The target is a GIY-YIG nuclease family protein from Hyphomicrobiales, possibly a single domain of it.

Target sequence: MQLFAPQDRYTKRDAYPLNHYGAGPFCKFKISNRINESGVYVFVIGDAVHYIGECANLSKRFNMGYGNISPKNCYKGGQETNCRVNNLVCEAATAGREIALWFLSTADYKTIELTLRAANRTAWNRI

Starting nanobody, numbered sequentially along the chain: QVQLVESGGGLVQPGGSLRLSCAASGFPFRRYLMSWVRQAPGEGFEWVSSIFAGNLTADGDSAKGRFTTSRDDAKNTLYLQMSNLQPEDTGVYYCATYHVSLGDDYSYSWGQGTQVTVSS

Predicted structure:
């Protein structure tokens, strides 16, 4: 993964404050652009679930969102969630921790995401 | 080499039960999402269920209330306990895994399947 600082490239950076995650750290990363499927994905770092999400197109969500942060998204009014997920991946990779992406390809991804979020929170509360 | 081998299929009467197994090898099984998929004669593939780490499961409509998916990470084995089987459950049952890497690589693997036949 390659570190980068997209927040330094925003031409209007003097007019807007950074969002909560906009200072980084940021890394570029991608997955195969051939994965154009809808479904549910789960980020696992070490042995812990860190994020559960859904998508209409996995490669677009990751390669045009999480893995390549635009300068504007680092500032108030931008896509804070993209920055947050990128920060998590970047921190884990820099620390040498294992990152796994589990993907369930399905057309019923909104319902299944809700079910997994509920089940995962229940499991965490019982530990 | 990733290998997935299903077993436990057979002929059963309506209302009956079967337990399918999938023996996995050639990859770190405990770190992979595992799924059951089926294909009825003359039809496309239907997702049955998936199981994540910590025994978190997601079930398709056909599985809810009747099928239980589990895994034994020590034995690298995925299970499907099926109950109250009906003729509509007839088909070939496959275990599968879909692995996505950061970078330009991904893979999925399927077994050869095990036949389940529900009929009088």
């Amino acid at each position: 993964m390659q570190l980068f600082a997209p927040q330094d490239r925003y031409t209007k950076r003097d007019a807007y404050p950074l969002n909560h995650y906009g200072a980084g750290p940021f890394c570029k990363f991608k997955i195969s652009n051939r994965i154009n499927e809808s479904g549910v994905y789960v980020f696992v770092i070490g042995d812990a679930v860190h994020y559960i999400g859904e998508c209409a197109n996995l490669s677009k969500r990751f390669n045009m969102g999480y893995g390549n942060i635009s300068p504007k998204n680092c500032y108030k009014g931008g896509q804070e969630t993209n920055c947050r997920v990128n920060n998590l991946v970047c921190e884990a990779a820099t620390a040498g921790r294992e990152i796994a992406l589990w993907f369930l390809s399905t057309a019923d991804y909104k319902t299944i995401e809700l079910t997994l979020r509920a089940a995962n929170r229940t499991a965490w509360n019982r530990i | 080499q990733v290998q997935l081998v299903e077993s436990g299929g057979g002929l059963v009467q309506p209302g009956g039960s079967l337990r399918l197994s999938c023996a996995a090898s050639g990859f770190p099984f405990r770190r992979y999402l595992m799924s059951w998929v089926r294909q009825a004669p003359g039809e496309g593939f239907e997702w049955v269920s998936s199981i994540f780490a910590g025994n978190l499961t997601a079930d398709g409509d056909s599985a809810k209330g009747r099928f239980t998916t589990s895994r034994d990470d020590a034995k690298n084995t995925l299970y499907l306990q099926m109950s109250n089987l009906q003729p509509e459950d007839t088909g070939v049952y496959y275990c599968a895994t879909y692995h996505v890497s950061l970078g330009d690589d991904y893979s999925y693997s399927w077994g050869q399947g095990t036949q389940v036949t529900v009929s009088s």

The structures and binding outcomes described here all come from computed predictions, not measurements.

The first design made Ala58Trp + Tyr106Val in the starting nanobody, which served as the template. In CDR2, Ala58 had grazed target Ile112 and Leu116, while Tyr106 in CDR3 had rested on target Ser32, Arg34 and Ile35. Following these changes, predicted binding was far worse, and no reliable complex emerged. Crowding at 58 or lost aromatic surface at 106 could have been responsible.

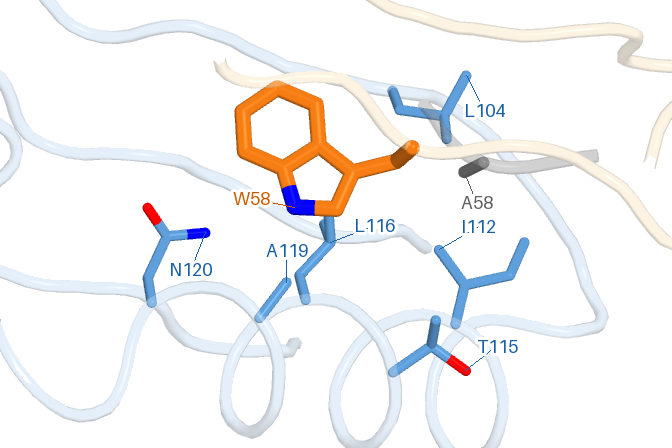
Ala58Trp near target Ile112 and Leu116, with the old side chain gray, the new one orange and target residues blue. Each close-up shows one of several predicted models, with close polar atoms joined by dashes; the text follows the consensus of the predictions, so the two can differ.

Leu56Phe + Leu102Val altered a CDR2 leucine lying against target Ala119 and Asn120 and a CDR3 leucine against target Met1 and Phe29. The pair seemed to leave predicted affinity far lower, with the nanobody's placement uncertain. Valine may have been too short for its hydrophobic patch, or phenylalanine too bulky for its site.

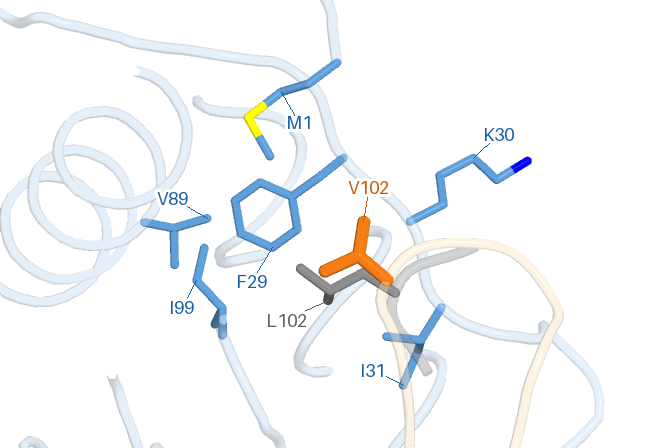
Leu102Val beside target Met1, Phe29 and Ile31.

Tyr98Ile replaced a CDR3 tyrosine that hydrogen-bonded to target Glu37 and packed against both it and Phe103. The computed affinity declined from the template's, and the model settled on no clear binding mode. Isoleucine lacks the ring and hydroxyl, and its branch near the backbone may also have fitted poorly.

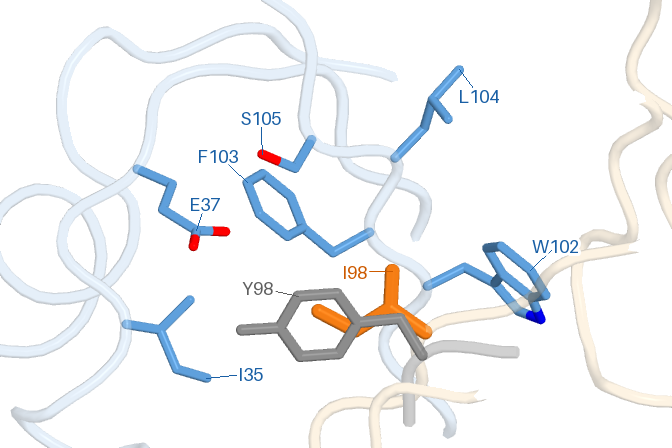
Tyr98Ile near target Glu37 and Phe103.

Leu56Gly + Ser101Asp removed the side chain resting on target Ala119 and Asn120, and put a charge where CDR3 had skimmed target Lys30 and Ile31. Under these changes, modelled binding was far worse, without a dependable structure. Glycine offers little packing and loosens loops, though the aspartate could also have contributed.

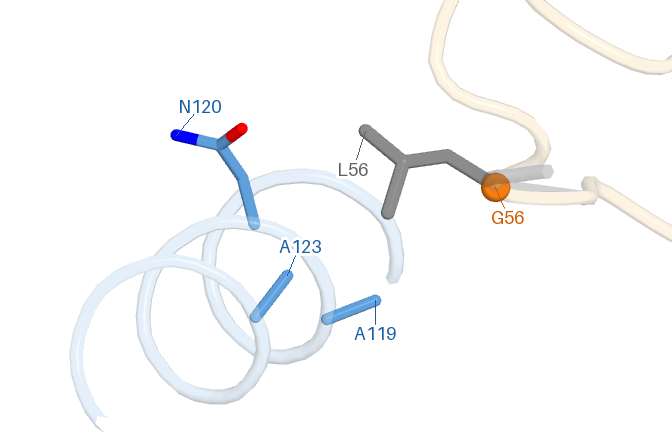
Leu56Gly laid onto the template's pose, near target Ala119, Asn120 and Ala123.

Ser50Tyr + Ser101Gln enlarged two serines, the first sitting against target Leu104 and the second just reaching target Lys30 and Ile31. The target was predicted to be bound far less well, and no convincing arrangement was found. There may have been too little room for a ring beside target Leu104, but neither change was tested alone.

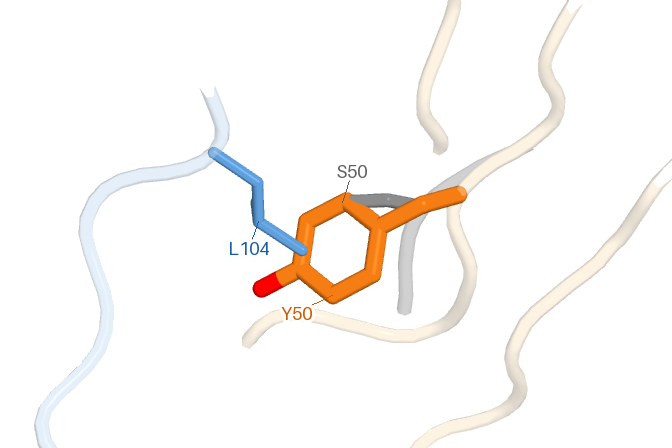
Ser50Tyr beside target Leu104.

Ala53Leu + Tyr98Leu changed a CDR2 alanine touching target Trp102 and the tyrosine bonded to target Glu37. Predicted affinity appeared to stay about where it was, and the template was kept. Leu53 met target Val49 instead, while Leu98 lost Glu37 but packed on target Phe103 and made a backbone hydrogen bond with it. Elsewhere, binder Phe52 gained target Val44, binder Arg31 lost its bond to the backbone of target Trp102, and binder Asp61 approached the like-charged target Asp108. Gains and losses perhaps cancelled, so the Glu37 bond was evidently not indispensable.

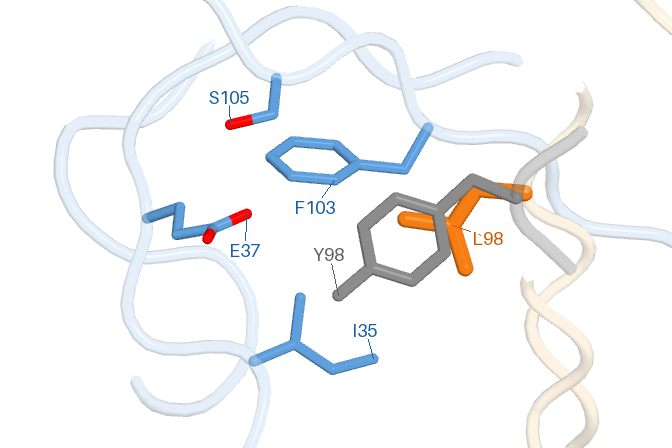
Tyr98Leu near target Glu37 and Phe103.

Tyr32Leu + Ser50Asp replaced a CDR1 tyrosine that brushed target Trp102 and the serine against target Leu104. The prediction was a steep decline from the template, with no trustworthy pose. Burying a carboxylate against leucine is costly and offers one explanation, and losing the ring at 32 offers another.

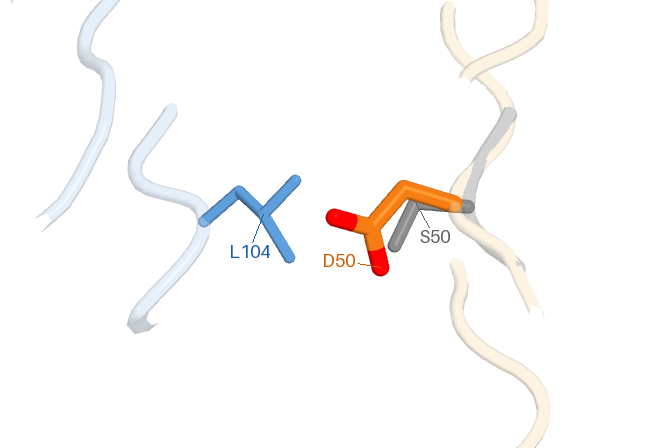
Ser50Asp laid onto the template's pose, beside target Leu104.

Ser101Pro + Tyr106Trp changed the serine near target Lys30 and Ile31 and the tyrosine covering target Ser32, Arg34 and Ile35. With these changes, computed binding was far worse and the complex was unresolved. Proline might have distorted CDR3, whose Gly103 bonded to the target backbone, or tryptophan might have been too large.

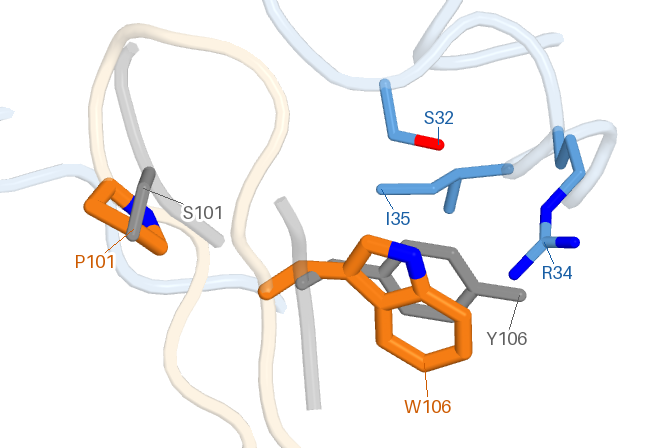
Ser101Pro + Tyr106Trp near target Ser32, Arg34 and Ile35.

Ser35Val altered a CDR1 serine in marginal contact with target Leu104. After this change, the target was expected to be bound less well, and the nanobody could not be placed with confidence. So light a contact does not explain the loss, although the serine may have supported the nanobody's own structure.

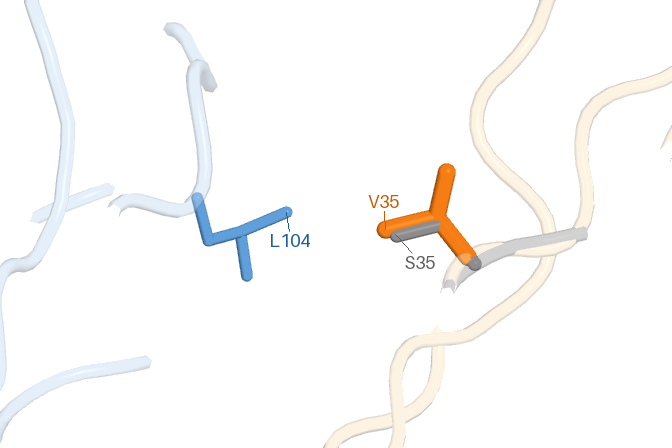
Ser35Val laid onto the template's pose, near target Leu104.

Ala53Leu + Val100Lys changed the alanine on target Trp102 and a CDR3 valine nestled among target Ile31, Ile35 and Leu101. This seemed to leave predicted affinity far lower, with no stable pose. Since Leu53 had been tolerated in another pairing, the likelier cause was a long, charged lysine in a hydrophobic pocket.

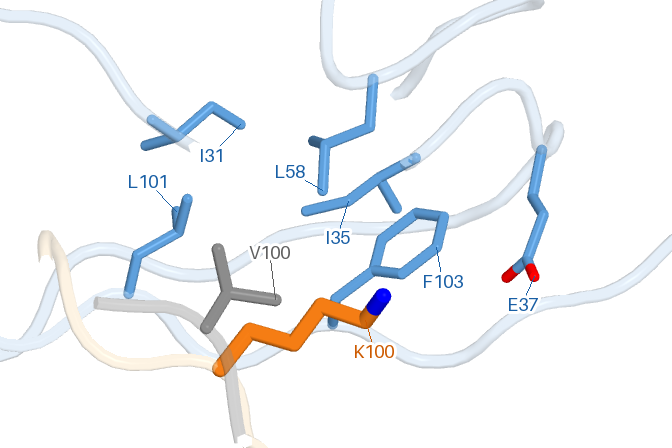
Val100Lys among target Ile31, Ile35 and Leu101.

Leu56Tyr + Leu102Val returned to the leucines on target Ala119 and Asn120 and on target Met1 and Phe29. Modelled affinity fell sharply from the template's, and no reliable complex formed. Both designs containing Val102 also had a ring at 56, so the two effects could not be separated.

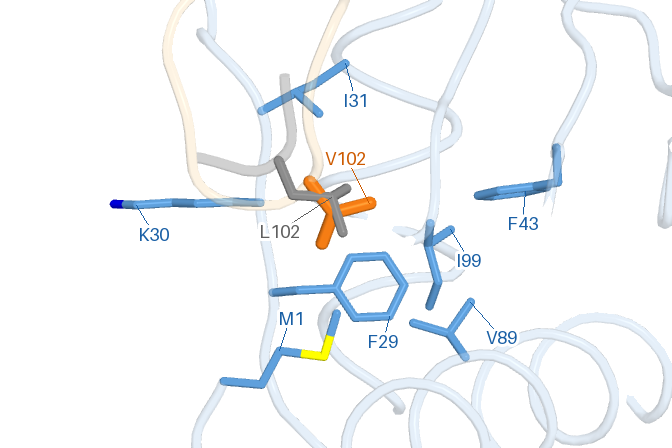
Leu102Val near target Met1, Phe29 and Val89.

His99Arg changed a CDR3 histidine that had no consistent contact with the target. Under this change, predicted binding was better, and the design became the template. Arg99 formed a salt bridge with target Glu98 and lay against target Trp102, although binder Arg31 lost its bond to that tryptophan's backbone. Arginine probably suited the site because it can reach a carboxylate while laying its long side chain on an aromatic ring.

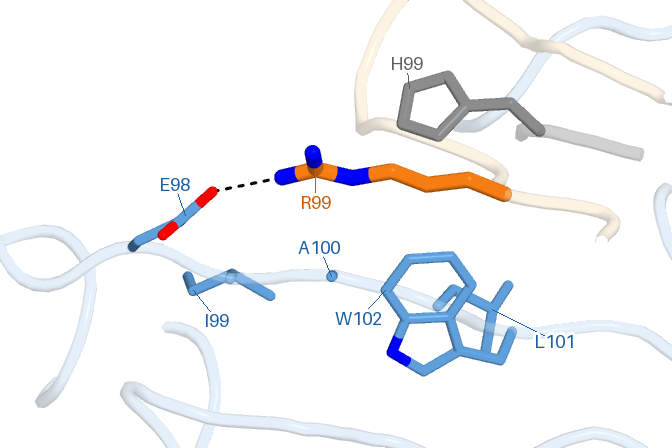
His99Arg beside target Glu98 and Trp102.

Tyr32Phe + Ser101Thr was made on the Arg99 template, where Tyr32 packed against target Trp102 and Ser101 grazed target Ile31. Following these changes, the target was predicted to be bound less well. Phe32 kept only a faint contact with target Trp102, and Thr101 skimmed target Lys30 and Ile31. The nanobody shifted, bringing its Leu33, Ser50 and Phe52 onto target Leu104 and taking its Ala58 off target Leu116. Either the missing hydroxyl or the added branch may have unsettled it.

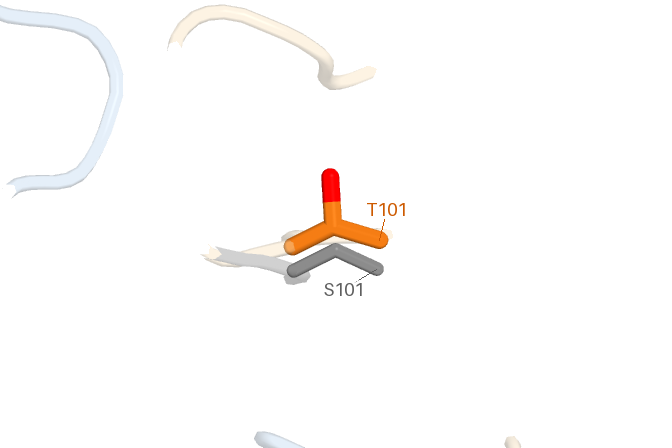
Ser101Thr, with no target residue close enough to be drawn.

Val100Tyr replaced the valine that sat among target Ile31, Ile35 and Leu101 and shared a backbone hydrogen bond with Leu101. It appeared to leave computed affinity far lower. Tyr100 touched target Ile35 and Phe103, but gave up Ile31 and Leu101. The pose moved, and despite new CDR2 contacts with target Trp102 and Leu104, binder Tyr98 lost its bond to target Glu37, while binder Tyr32 and Ala58 lost packing. The ring was probably too large for the pocket.

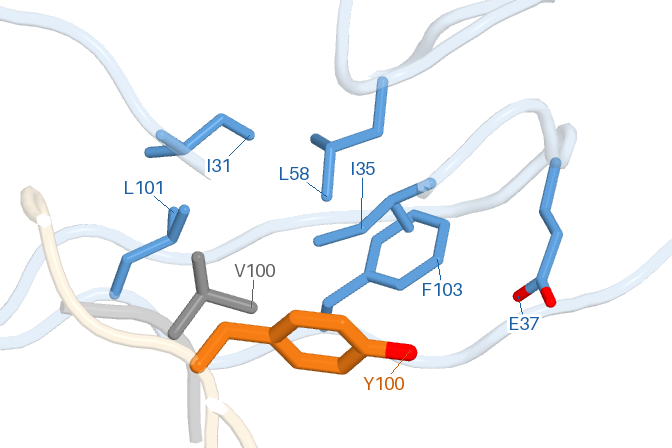
Val100Tyr among target Ile31, Ile35, Leu101 and Phe103.

Leu56Trp + Val100Trp enlarged that same valine and a leucine now only brushing target Ala119 and Asn120. The forecast was a large decline in affinity, with no credible pose. This fitted a size limit at 100, although Trp56 may have added to the loss.

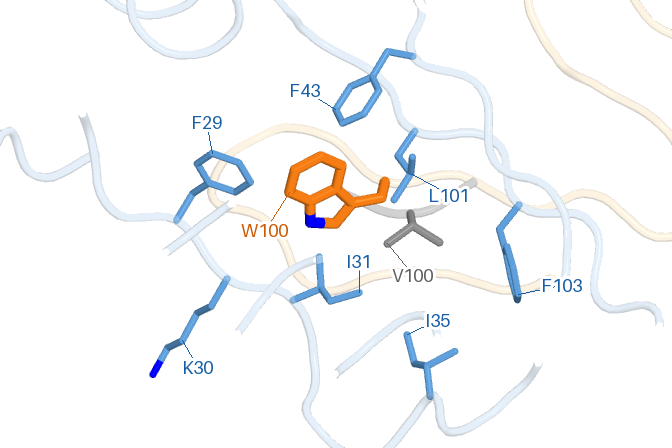
Val100Trp among target Ile31, Ile35 and Leu101.

Phe52Tyr + Leu102Ile changed a CDR2 ring then resting on target Val49 and Asn120, and the leucine on target Phe29. Under this pair, modelled binding was better, and both changes joined Arg99 in the template. Tyr52 packed against target Val44 and Val49, Ile102 reached target Met1 as well as Phe29, and binder Leu56 settled onto target Asn120. Closer hydrophobic packing plausibly helped, but neither change could be credited alone.

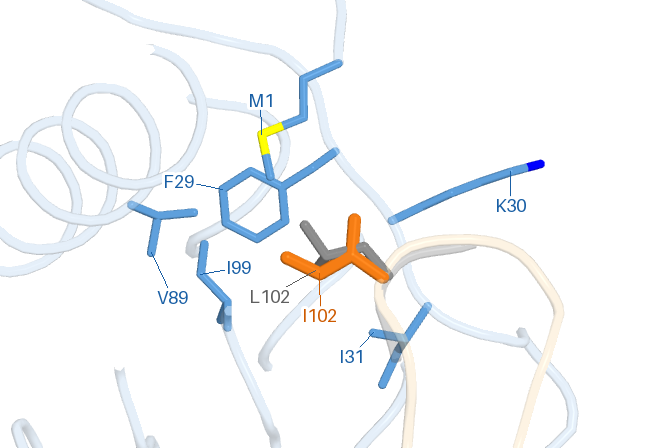
Leu102Ile beside target Met1 and Phe29.

Tyr98Trp + Ser101Asn replaced the serine near target Lys30 and Ile31, and the tyrosine that bonded to target Glu37 and held target Phe103 through packing and a backbone bond. Afterwards, the target was predicted to be bound far less well. Trp98 kept its hold on target Phe103 and spread over Ile35, Glu37 and Ser105, but lost the Glu37 hydrogen bond, while Asn101 remained peripheral. Leu98 had lost that bond with no net cost, so the contacts alone do not explain the drop.

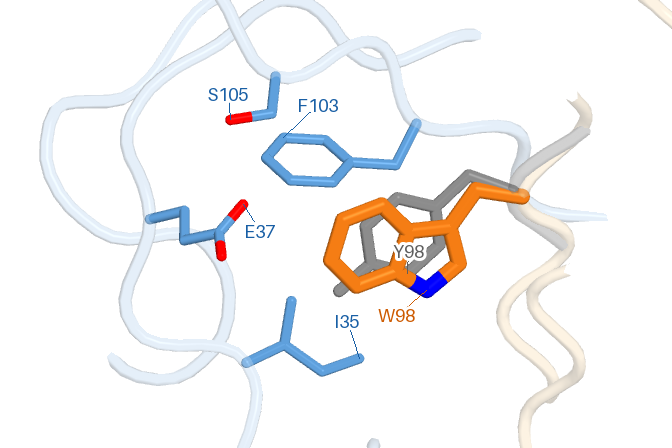
Tyr98Trp near target Ile35, Glu37, Phe103 and Ser105.

Leu33Phe + Ile102Phe changed a CDR1 leucine on target Val42 and Trp102 and the isoleucine on target Met1 and Phe29. The pair seemed to leave predicted affinity far higher, and the design became the template. Both rings kept the old contacts, with Phe33 adding target Leu104 and Trp124, and Phe102 adding target Ile31, Val89 and Ile99. Binder Trp47 gained target Thr115, binder Tyr52 bonded to the backbone of target Asp47, and binder Leu56 moved from target Asn120 to Ala123. Each ring apparently filled spare hydrophobic space, though their separate contributions are unknown.

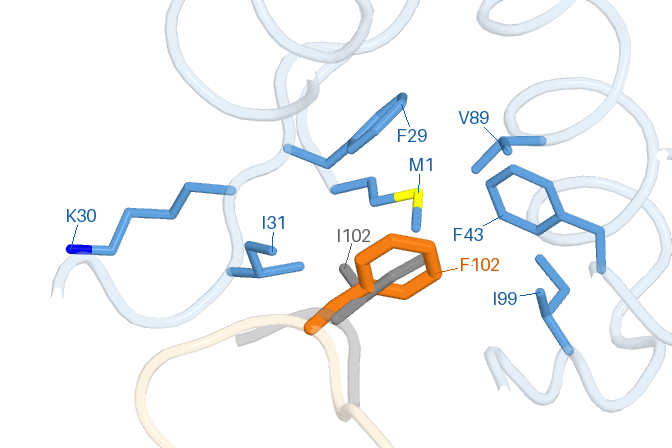
Ile102Phe among target Met1, Phe29, Ile31, Val89 and Ile99.

This was the best design overall, carrying Leu33Phe + Phe52Tyr + His99Arg + Leu102Phe, with a confidently modelled interface and far better predicted binding than the start.

Final sequence: QVQLVESGGGLVQPGGSLRLSCAASGFPFRRYFMSWVRQAPGEGFEWVSSIYAGNLTADGDSAKGRFTTSRDDAKNTLYLQMSNLQPEDTGVYYCATYRVSFGDDYSYSWGQGTQVTVSS

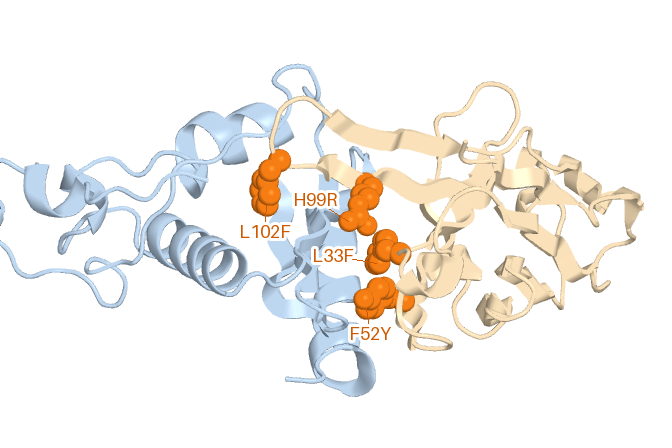
The whole final complex, with the target pale blue, the binder pale orange and side chains that differ from the start as orange spheres.

For this target, the predictions favor aromatic side chains on the broad hydrophobic surfaces: binder Phe33 against target Val42, Trp102, Leu104 and Trp124, binder Phe102 in the patch around target Phe29, and binder Tyr52 by target Val44 and Val49. Binder position 100 instead appears to need a compact hydrophobic residue such as valine, nestled against target Ile31 and Ile35 and pairing its backbone with target Leu101. Arginine is favored at binder 99, where it meets target Glu98 and Trp102, alongside binder Arg31, which bridges to target Asp47 and Glu98. Tyrosine remains the safest choice at binder 98, facing target Glu37 and Phe103.

The predictions also favor keeping binder Tyr32, Trp47, Leu56, Ala58 and Tyr106 for packing, Gly103 for its backbone bonds, and the serines at 35, 50 and 101, though most of these were changed only in pairs or not at all. They argue against bulk or charge at binder 100, isoleucine at 98 and valine at 35 and, less certainly, against large or charged residues at 50, rings or glycine at 56, and shortening 102 to valine.